User: The target is the Roadblock/LAMTOR2 domain-containing protein from Simonsiella muelleri.

Target sequence: MSRFPKAIDILSQIQELEGAIIFNFSTKEILGKITREIDLTAVVDILSTTVKHHQNLICELELLDMIEQTLITSNSYYHITYIVPQFDNVAVHAVVSRYTMLPYTIKMLEDAVYSMR

Starting antibody Fv, numbered sequentially along each chain: VH: DVQLQESGPSLVKPSQTLSLTCSVTGDSDTDDPWSWIRKFPGNRLEYMGFVDSEESTYYNPSLKSRISITRDTSKNQYYLDLNSVTTEDTATYYCANGQGVYWGQGTLVTVSA VL: DIVLTQSPATLSVTPGNSVSLSCRASQSVLLYLHWYQQKSHESPRLLIKYAFKRLSGIPSRFSGSGSGTDFTLSINSVETEDFGMYFCQQSLDDPRTFGGGTKLEIK

Predicted structure:
């Protein structure tokens, strides 16, 4: 049974969502997922490494800062990752169609992350 | 401001269950995960586990078969049960919010015959 | 489990002098390293979160630095209320773990 059922419910309401995964980026454990056209299970290792590399970039720049969110825009998709501050080692990754209204999708993602308490 | 207070017995016999309550007062604006931590004689701290707002738990593997952490959100209370205690479970027990900002006073629990 | 090794185990200092406390992790914890103070008969008090972020109400003489495996808590111009135990704690890897502590005592 997945953890964070409230977050999963909120994420599932994003019409343009292609897939989402809630994961521990230290252990690579999958804590919840939504699979529509894209199954993110196979890339949890890459996602975890990516989160850690972004954090390490901030460390190497000595900016005294923490990452909250990253957005990667591709031709067909937005790839969005949130660090979940309540748990430190948990992240949410979502892939959404470029047809989405991005500000609305961002709001929904933030609501899902905030519900993970 | 948020206040946490542990309560429960200060003396428990070996093989019994240690049961503690964390009572939270004040205006908590979060359903943050709530944690139990213990401090052994000799100043060694051990993170025991947490319960989140959906009542999901994480338990330290060293304790997993013996530990239960639960919550009653309507009473704003959090509970620790540790089964089959031995004298090695003698420690000061703390509750804390998941970010470590709020801690209870701690309660010393002695396990002895 | 990630092991946090604090050094020195005991640090004697005259009030007014400055000190540095070390915490070394057995593997990288990125910036997920936190510093607590614990005085006798008190609960732990969070001083620094995420290696460098001083919490509200913590005096500016406390500062944290480092990342990855090597971390330092610095106390400039130690005051008499600063004596006690200091613990580091990591939150990247589960189970979360604490260091063995450094006792800061009057010289």
């Amino acid at each position: 049974m997945s953890r964070f059922p409230k977050a999963i419910d909120i994420l599932s309401q994003i019409q343009e969502l292609e897939g989402a995964i809630i994961f521990n980026f230290s252990t690579k454990e999958i804590l919840g997922k939504i699979t529509r056209e894209i199954d993110l299970t196979a890339v949890v290792d890459i996602l975890s490494t990516t989160v850690k590399h972004h954090q390490n970039l901030i460390c190497e720049l000595e900016l005294l800062d923490m990452i909250e969110q990253t957005l990667i825009t591709s031709n067909s998709y937005y790839h969005i990752t949130y660090i979940v501050p309540q748990f430190d080692n948990v992240a949410v990754h979502a892939v959404v169609s470029r047809y989405t209204m991005l500000p609305y999708t961002i709001k929904m993602l933030e609501d899902a992350v905030y519900s993970m308490r | 401001d948020v206040q946490l207070q542990e309560s429960g017995p200060s003396l428990v016999k070996p093989s019994q269950t240690l049961s503690l309550t964390c009572s939270v007062t004040g205006d908590s604006d979060t359903d943050d995960p709530w944690s139990w931590i213990r401090k052994f004689p000799g100043n060694r701290l051990e993170y025991m586990g947490f319960v989140d707002s959906e009542e999901s738990t994480y338990y330290n593997p060293s304790l997993k078969s013996r530990i239960s952490i639960t919550r009653d959100t309507s009473k704003n209370q959090y509970y620790l049960d540790l089964n089959s205690v031995t004298t090695e479970d003698t420690a000061t027990y703390y509750c804390a919010n998941g970010q470590g900002v709020y801690w209870g006073q701690g309660t010393l629990v002695t396990v002895s015959a | 489990d990630i092991v946090l090794t604090q050094s020195p185990a005991t640090l004697s200092v005259t009030p007014g002098n400055s000190v540095s406390l070390s915490c070394r992790a057995s593997q990288s914890v990125l910036l997920y390293l936190h510093w607590y103070q614990q005085k006798s008969h008190e609960s732990p008090r969070l001083l620094i979160k995420y290696a460098f972020k001083r919490l509200s109400g913590i005096p500016s003489r406390f500062s944290g630095s480092g990342s990855g495996t090597d971390f330092t808590l610095s106390i400039n111009s130690v005051e008499t209320e600063d004596f006690g135990m200091y613990f580091c704690q990591q939150s990247l890897d589960d189970p979360r773990t604490f260091g063995g502590g450094t006792k800061l005592e009057i010289k």

Advisor: All structures and binding outcomes here are predictions from modelled complexes, not measurements.

User: For the first trial, I'm tempted to drop heavy Asp29Phe/Asp52Glu from the panel. Would that mean missing a better binder?

Advisor: No, drop it; predicted binding declines sharply. In the parent sequence, heavy Asp29 in CDR-H1 only grazes target Arg117, while heavy Asp52 in CDR-H2 forms a salt bridge with target Arg3 and rests against Phe87. The variant has no reliable docking. Glutamate's extra length may misplace the charge, but either mutation could be responsible.

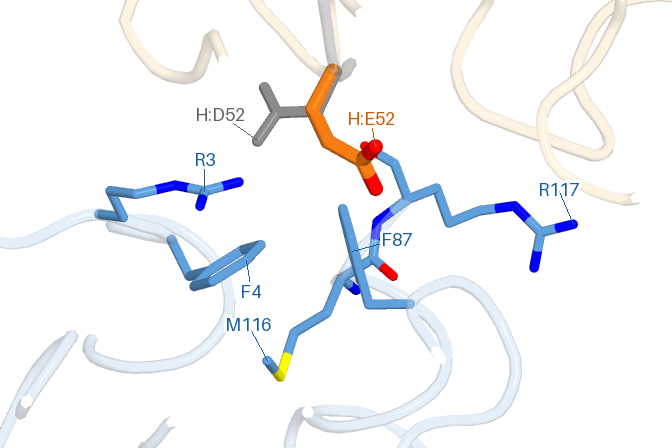
Heavy Asp52Glu is overlaid on the parent pose, with the old side chain gray, the new one orange, and target residues including Arg3 and Phe87 blue. Here and below, any dashes link polar atoms that lie close in one sampled model; the text goes by what most predictions agree on, which may be fewer bonds.

User: Which direction does binding move with light Tyr32Glu?

Advisor: Steeply downward, in the prediction. This CDR-L1 tyrosine lies against target Met66 and Asp88 and hydrogen-bonds to the Asp88 backbone. Glutamate removes the ring and brings negative charge toward an acidic residue, which may explain why no convincing complex emerges.

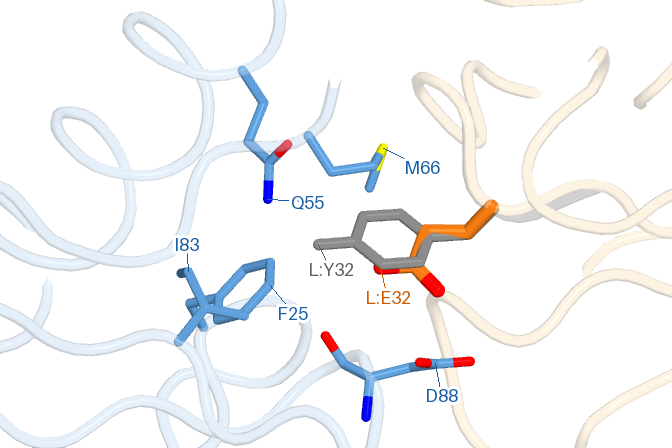
Light Tyr32Glu is overlaid on the parent pose near target Met66 and Asp88.

User: Is heavy Asp52Ala an upgrade or a downgrade?

Advisor: A large predicted downgrade. Alanine cannot keep the salt bridge to target Arg3 and offers Phe87 less surface. The model cannot place the variant reliably, suggesting that this aspartate matters in its own right.

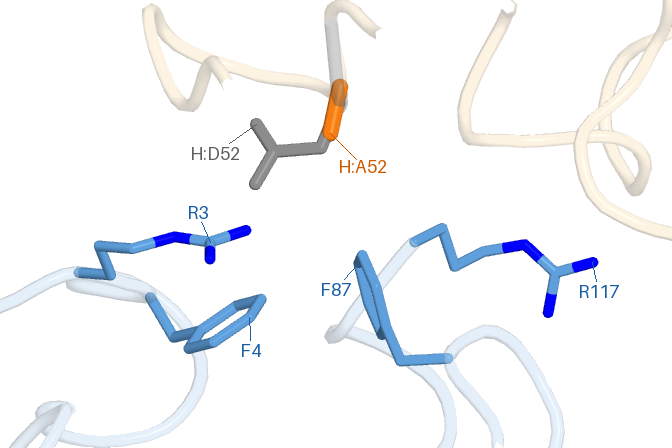
Heavy Asp52Ala is overlaid on the parent pose beside target Arg3 and Phe87.

User: Would dropping light Leu30Asp mean missing a better binder?

Advisor: No; computed binding falls substantially. The CDR-L1 leucine leans on Lys52 and Gln55 in a target helix. Aspartate might seem a good partner for lysine, but no dependable arrangement appears. Leucine's nonpolar contact along these side chains may be worth more than the added charge.

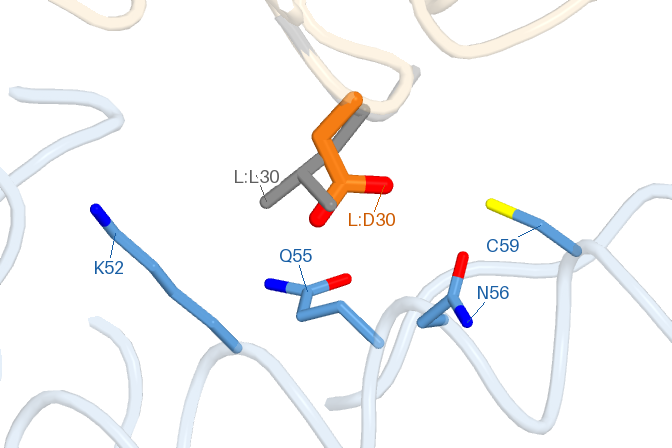
Light Leu30Asp is overlaid on the parent pose by target Lys52, Gln55 and Cys59.

User: Which way does binding move with heavy Asp31Asn/light Leu30Phe?

Advisor: Far downward, by prediction. Heavy Asp31 in CDR-H1 touches target Arg117, and asparagine removes its complementary charge. Phenylalanine keeps light position 30 hydrophobic but may be too bulky beside target Lys52 and Gln55. The docking is uncertain, and the two effects cannot be separated.

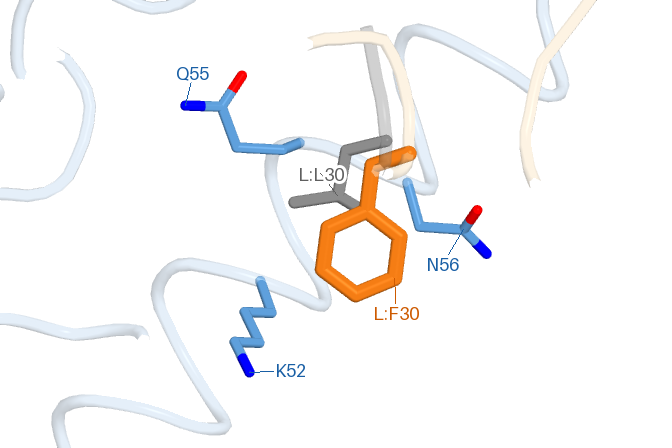
Light Leu30Phe is overlaid on the parent pose near target Lys52, Gln55 and Asn56.

User: For binding, is light Ser91Gly an upgrade or a downgrade?

Advisor: A severe downgrade in the model, with no trustworthy placement. This CDR-L3 serine touches and hydrogen-bonds to target Asp88. Glycine has no hydroxyl to offer the carboxylate and may also loosen the loop.

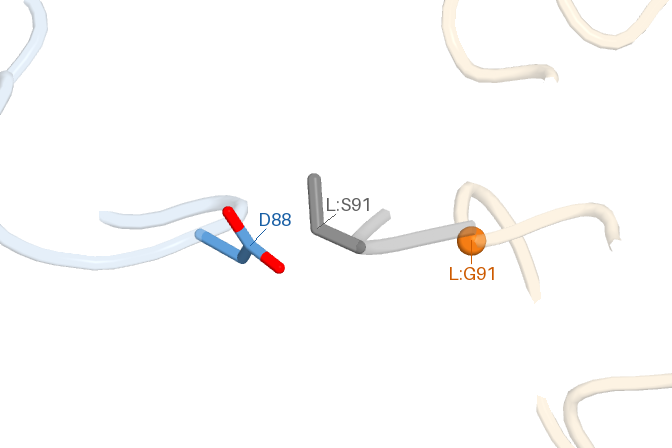
Light Ser91Gly is shown with target Asp88.

User: I'm tempted to leave out light Leu92Asp. Would I miss an improvement?

Advisor: No, leave it out; predicted binding is far weaker. The CDR-L3 leucine sits against target Phe25, and its backbone hydrogen-bonds to target Asn89. Aspartate could in principle keep that bond, but a carboxylate suits an aromatic surface poorly, a plausible reason why the variant finds no clear fit.

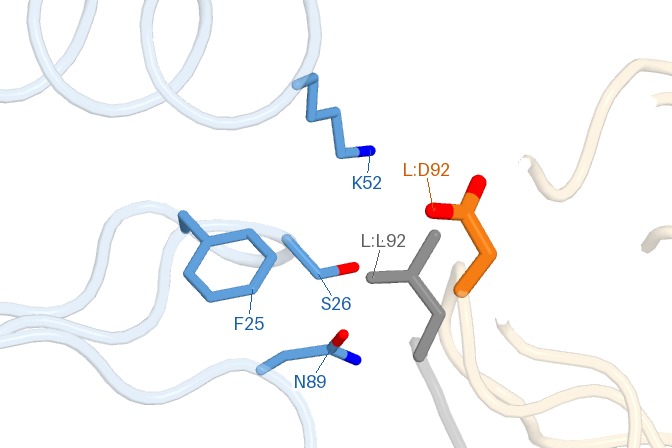
Light Leu92Asp is shown near target Phe25, Ser26 and Asn89.

User: Which direction does binding move with heavy Thr57Ser/light Arg96Pro?

Advisor: Upward, in the prediction, so this becomes the parent sequence. Heavy position 57 in CDR-H2 makes no consistent target contact before or after. Light Arg96 in CDR-L3 hydrogen-bonds to the backbone of target Phe87, whereas proline has no lasting contact. Light Tyr32 also loses its bond to the target Asp88 backbone.

In exchange, light His34 gains a hydrogen bond to target Asp88, and heavy Glu54 gains contact with target Phe4 and a bond to the Lys6 backbone. The benefit may come from the interface settling differently, though neither mutation can be credited alone.

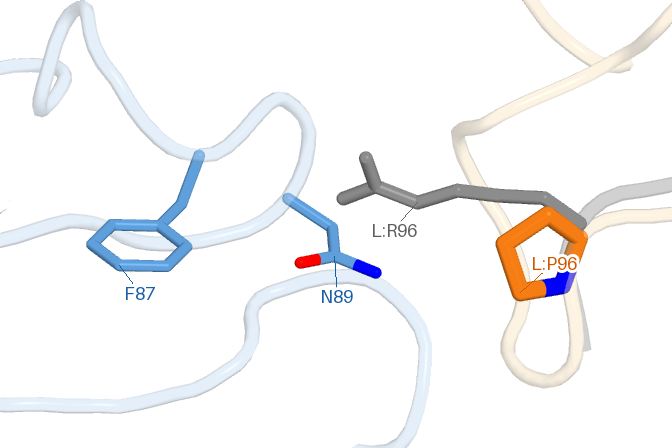
Light Arg96Pro is shown with target Phe87 and Asn89.

User: Is heavy Gln99Phe an upgrade or a downgrade on that parent?

Advisor: A predicted downgrade. The CDR-H3 glutamine hydrogen-bonds to target Gln86 and the backbone of Pro85. Phenylalanine merely rests on Gln86, and the bond from light His34 to target Asp88 disappears. This stretch of target loop seems to prefer a polar partner.

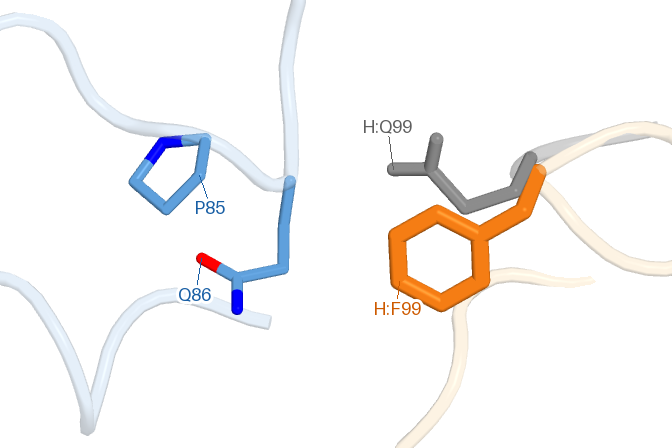
Heavy Gln99Phe is shown beside target Pro85 and Gln86.

User: If I drop heavy Asp32Ile/light Asp93Tyr, do I miss a better binder?

Advisor: No; modelled binding declines greatly, with no credible docking. Heavy Asp32 in CDR-H1 forms a salt bridge with target Arg117, and light Asp93 in CDR-L3 hydrogen-bonds to target Ser26. Isoleucine cannot pair with a charge, and tyrosine may be too large to keep the bond. Either could account for the decline.

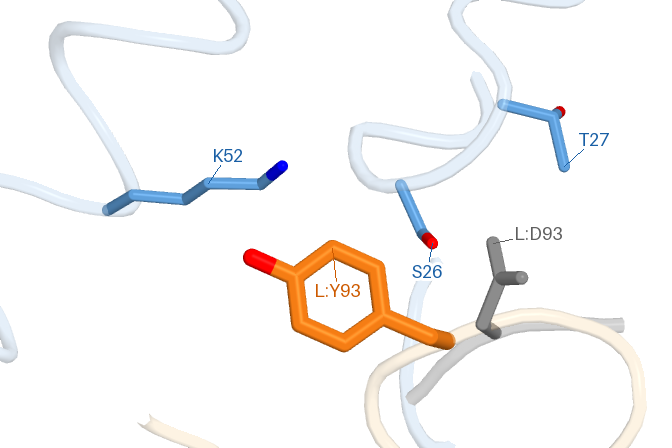
Light Asp93Tyr is shown near target Ser26, Thr27 and Lys52.

User: Where does binding go with light Tyr32Trp?

Advisor: Sharply downward, as computed. The tyrosine now fits among target Phe25, Met66 and Asp88, while the tryptophan variant cannot be positioned with confidence. Since glutamate also fares badly, the site probably depends on tyrosine's particular size and shape, and perhaps its hydroxyl.

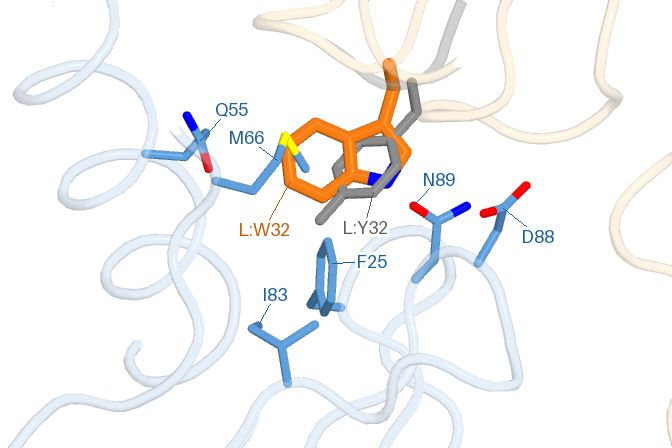
Light Tyr32Trp is shown among target Phe25, Met66 and Asp88.

User: For binding to the target, is light Leu31Tyr an upgrade or a downgrade?

Advisor: A predicted upgrade, and it joins the parent sequence. The CDR-L1 leucine touches target Cys59 and Met66. Tyrosine keeps both, reaches Ile58 and Leu64, and hydrogen-bonds to the Leu64 backbone. Neighbouring light Tyr32 also regains its bond to the target Asp88 backbone. A ring tipped with a hydroxyl appears well suited to this hydrophobic patch with accessible backbone at its edge.

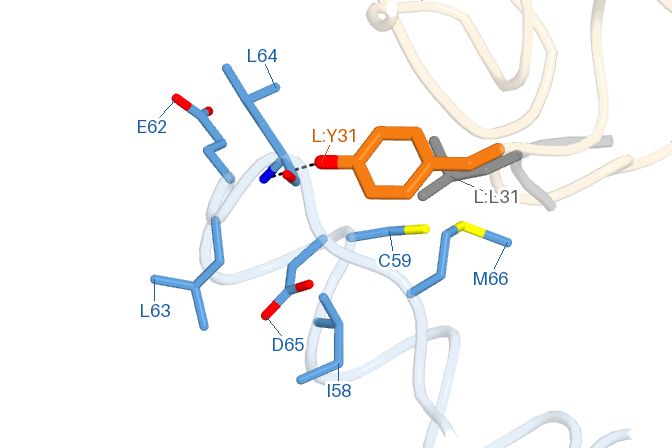
Light Leu31Tyr is shown with target Ile58, Cys59, Leu64 and Met66.

User: I'm tempted to drop heavy Glu54Val. Would that cost me a better binder?

Advisor: No, drop it; expected binding falls a long way. The CDR-H2 glutamate lies along target Phe4, Pro5 and Lys6 and hydrogen-bonds to the Lys6 backbone. Valine touches only Arg3 and Pro5, apparently lacking the necessary reach and polarity. Target Arg117 also loses its salt bridge with heavy Asp32 and its contact with heavy Pro33. New links from heavy Gln99 to the target Gln86 backbone and from light Lys49 to target Asp88 do not compensate.

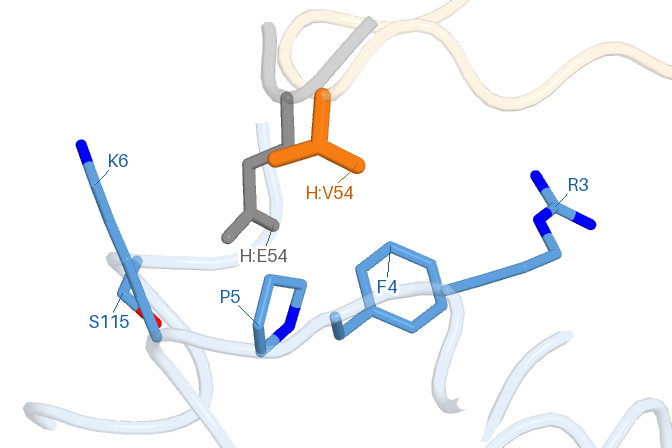
Heavy Glu54Val is shown beside target Arg3, Phe4, Pro5 and Lys6.

User: Which direction does binding move with heavy Asp29Ser/light Leu92Val?

Advisor: Strongly downward in the model, leaving no well-defined complex. In the current parent sequence, heavy Asp29 forms a salt bridge with target Arg117, and light Leu92 contacts target Phe25 and Ser26 while its backbone bonds to Asn89. Serine gives up the charge, and valine may fall short of Phe25, but their shares of the loss are unknown.

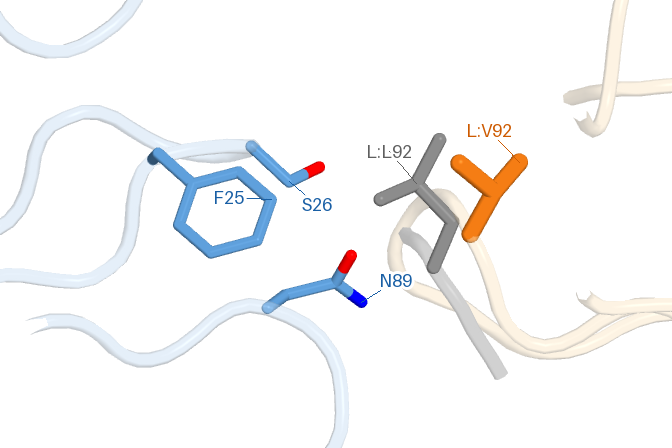
Light Leu92Val is shown with target Phe25, Ser26 and Asn89.

User: Is heavy Ser53Leu/light Phe52Val an upgrade or a downgrade?

Advisor: A major predicted downgrade. Heavy Ser53 in CDR-H2 hydrogen-bonds to the backbone of target Arg117, and light Phe52 in CDR-L2 covers target Leu64 and Asp65. Leucine could crowd the first site and valine underfill the second, though there is no reliable structure to show either.

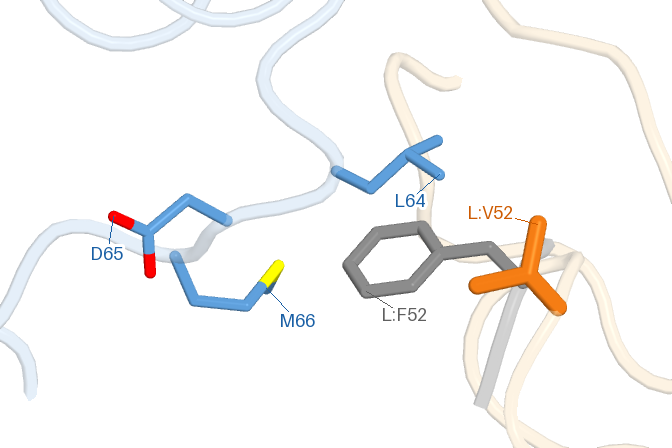
Light Phe52Val is shown near target Leu64, Asp65 and Met66.

User: Would skipping heavy Asp29Ile/Glu54Gly mean missing a better binder?

Advisor: No; computed binding is much poorer. Isoleucine loses the salt bridge to target Arg117, and glycine gives up target Phe4, Pro5 and Lys6, only brushing Arg3. Heavy Pro33 and Ser53 each lose an interaction with target Arg117, and heavy Phe50 leaves target Phe87. Gains elsewhere, including a hydrogen bond from light Tyr31 to target Gln55, seem too small to offset this.

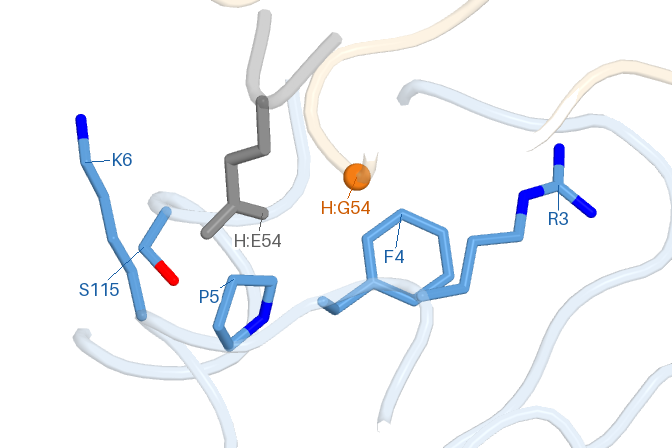
Heavy Glu54Gly is shown with target Arg3, Phe4, Pro5 and Lys6.

User: Which way does binding move with heavy Pro33Gln/Glu54Val?

Advisor: Far downward, by prediction. The CDR-H1 proline touches target Phe87 and Arg117, whereas glutamine keeps only Phe87. Valine trades the contacts with target Phe4 through Lys6 for Arg3. Heavy Phe50 loses target Arg3 and Phe87, and heavy Ser53 loses its backbone bond to target Arg117. Heavy Glu54Val is very damaging alone, so the proline's own importance remains unclear.

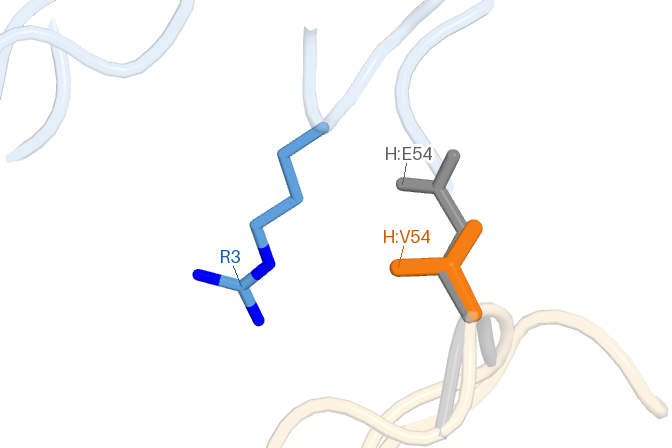
Heavy Glu54Val is shown near target Arg3, with the parent overlaid on the variant's pose.

User: Which design is best overall, and what does this target want from a binder?

Advisor: The best carries heavy Thr57Ser and light Leu31Tyr/Arg96Pro. Its predicted binding is far better than the starting design's, with moderate confidence in the modelled interface.

Final sequence: VH: DVQLQESGPSLVKPSQTLSLTCSVTGDSDTDDPWSWIRKFPGNRLEYMGFVDSEESSYYNPSLKSRISITRDTSKNQYYLDLNSVTTEDTATYYCANGQGVYWGQGTLVTVSA VL: DIVLTQSPATLSVTPGNSVSLSCRASQSVLYYLHWYQQKSHESPRLLIKYAFKRLSGIPSRFSGSGSGTDFTLSINSVETEDFGMYFCQQSLDDPPTFGGGTKLEIK

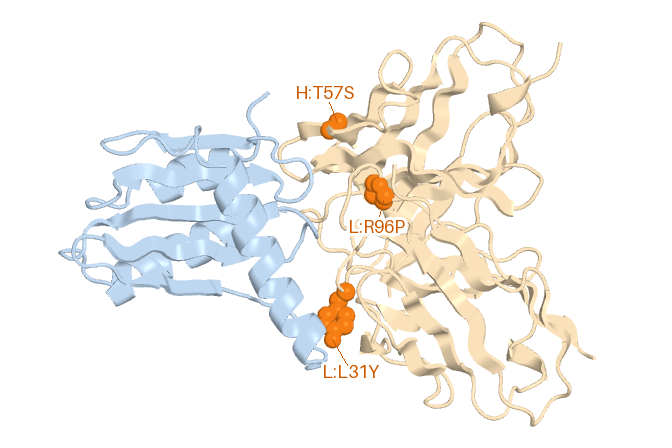
The whole final complex shows the target in pale blue, the binder in pale orange, and side chains that differ from the start as orange spheres.

On the heavy chain, the predictions favor acidic and polar residues facing the target's basic ends: Asp52 for target Arg3, Glu54 along target Phe4 through Lys6, and Asp29, Asp32 and Ser53 around target Arg117, although the evidence for that last group comes from paired mutations. They also favor a hydrogen-bonding heavy Gln99 beside target Gln86.

On the light chain, they favor Tyr31 and Tyr32 around target Met66, Leu30 against the helix carrying target Cys59, Leu92 on target Phe25, and the Ser91 hydroxyl at target Asp88. Light Arg96 is dispensable, at least when proline replaces it alongside heavy Thr57Ser.

The predictions argue against acids at light positions 30, 32 and 92, tryptophan at light position 32, glycine at light position 91, and nonpolar replacements at heavy positions 52, 54 and 99.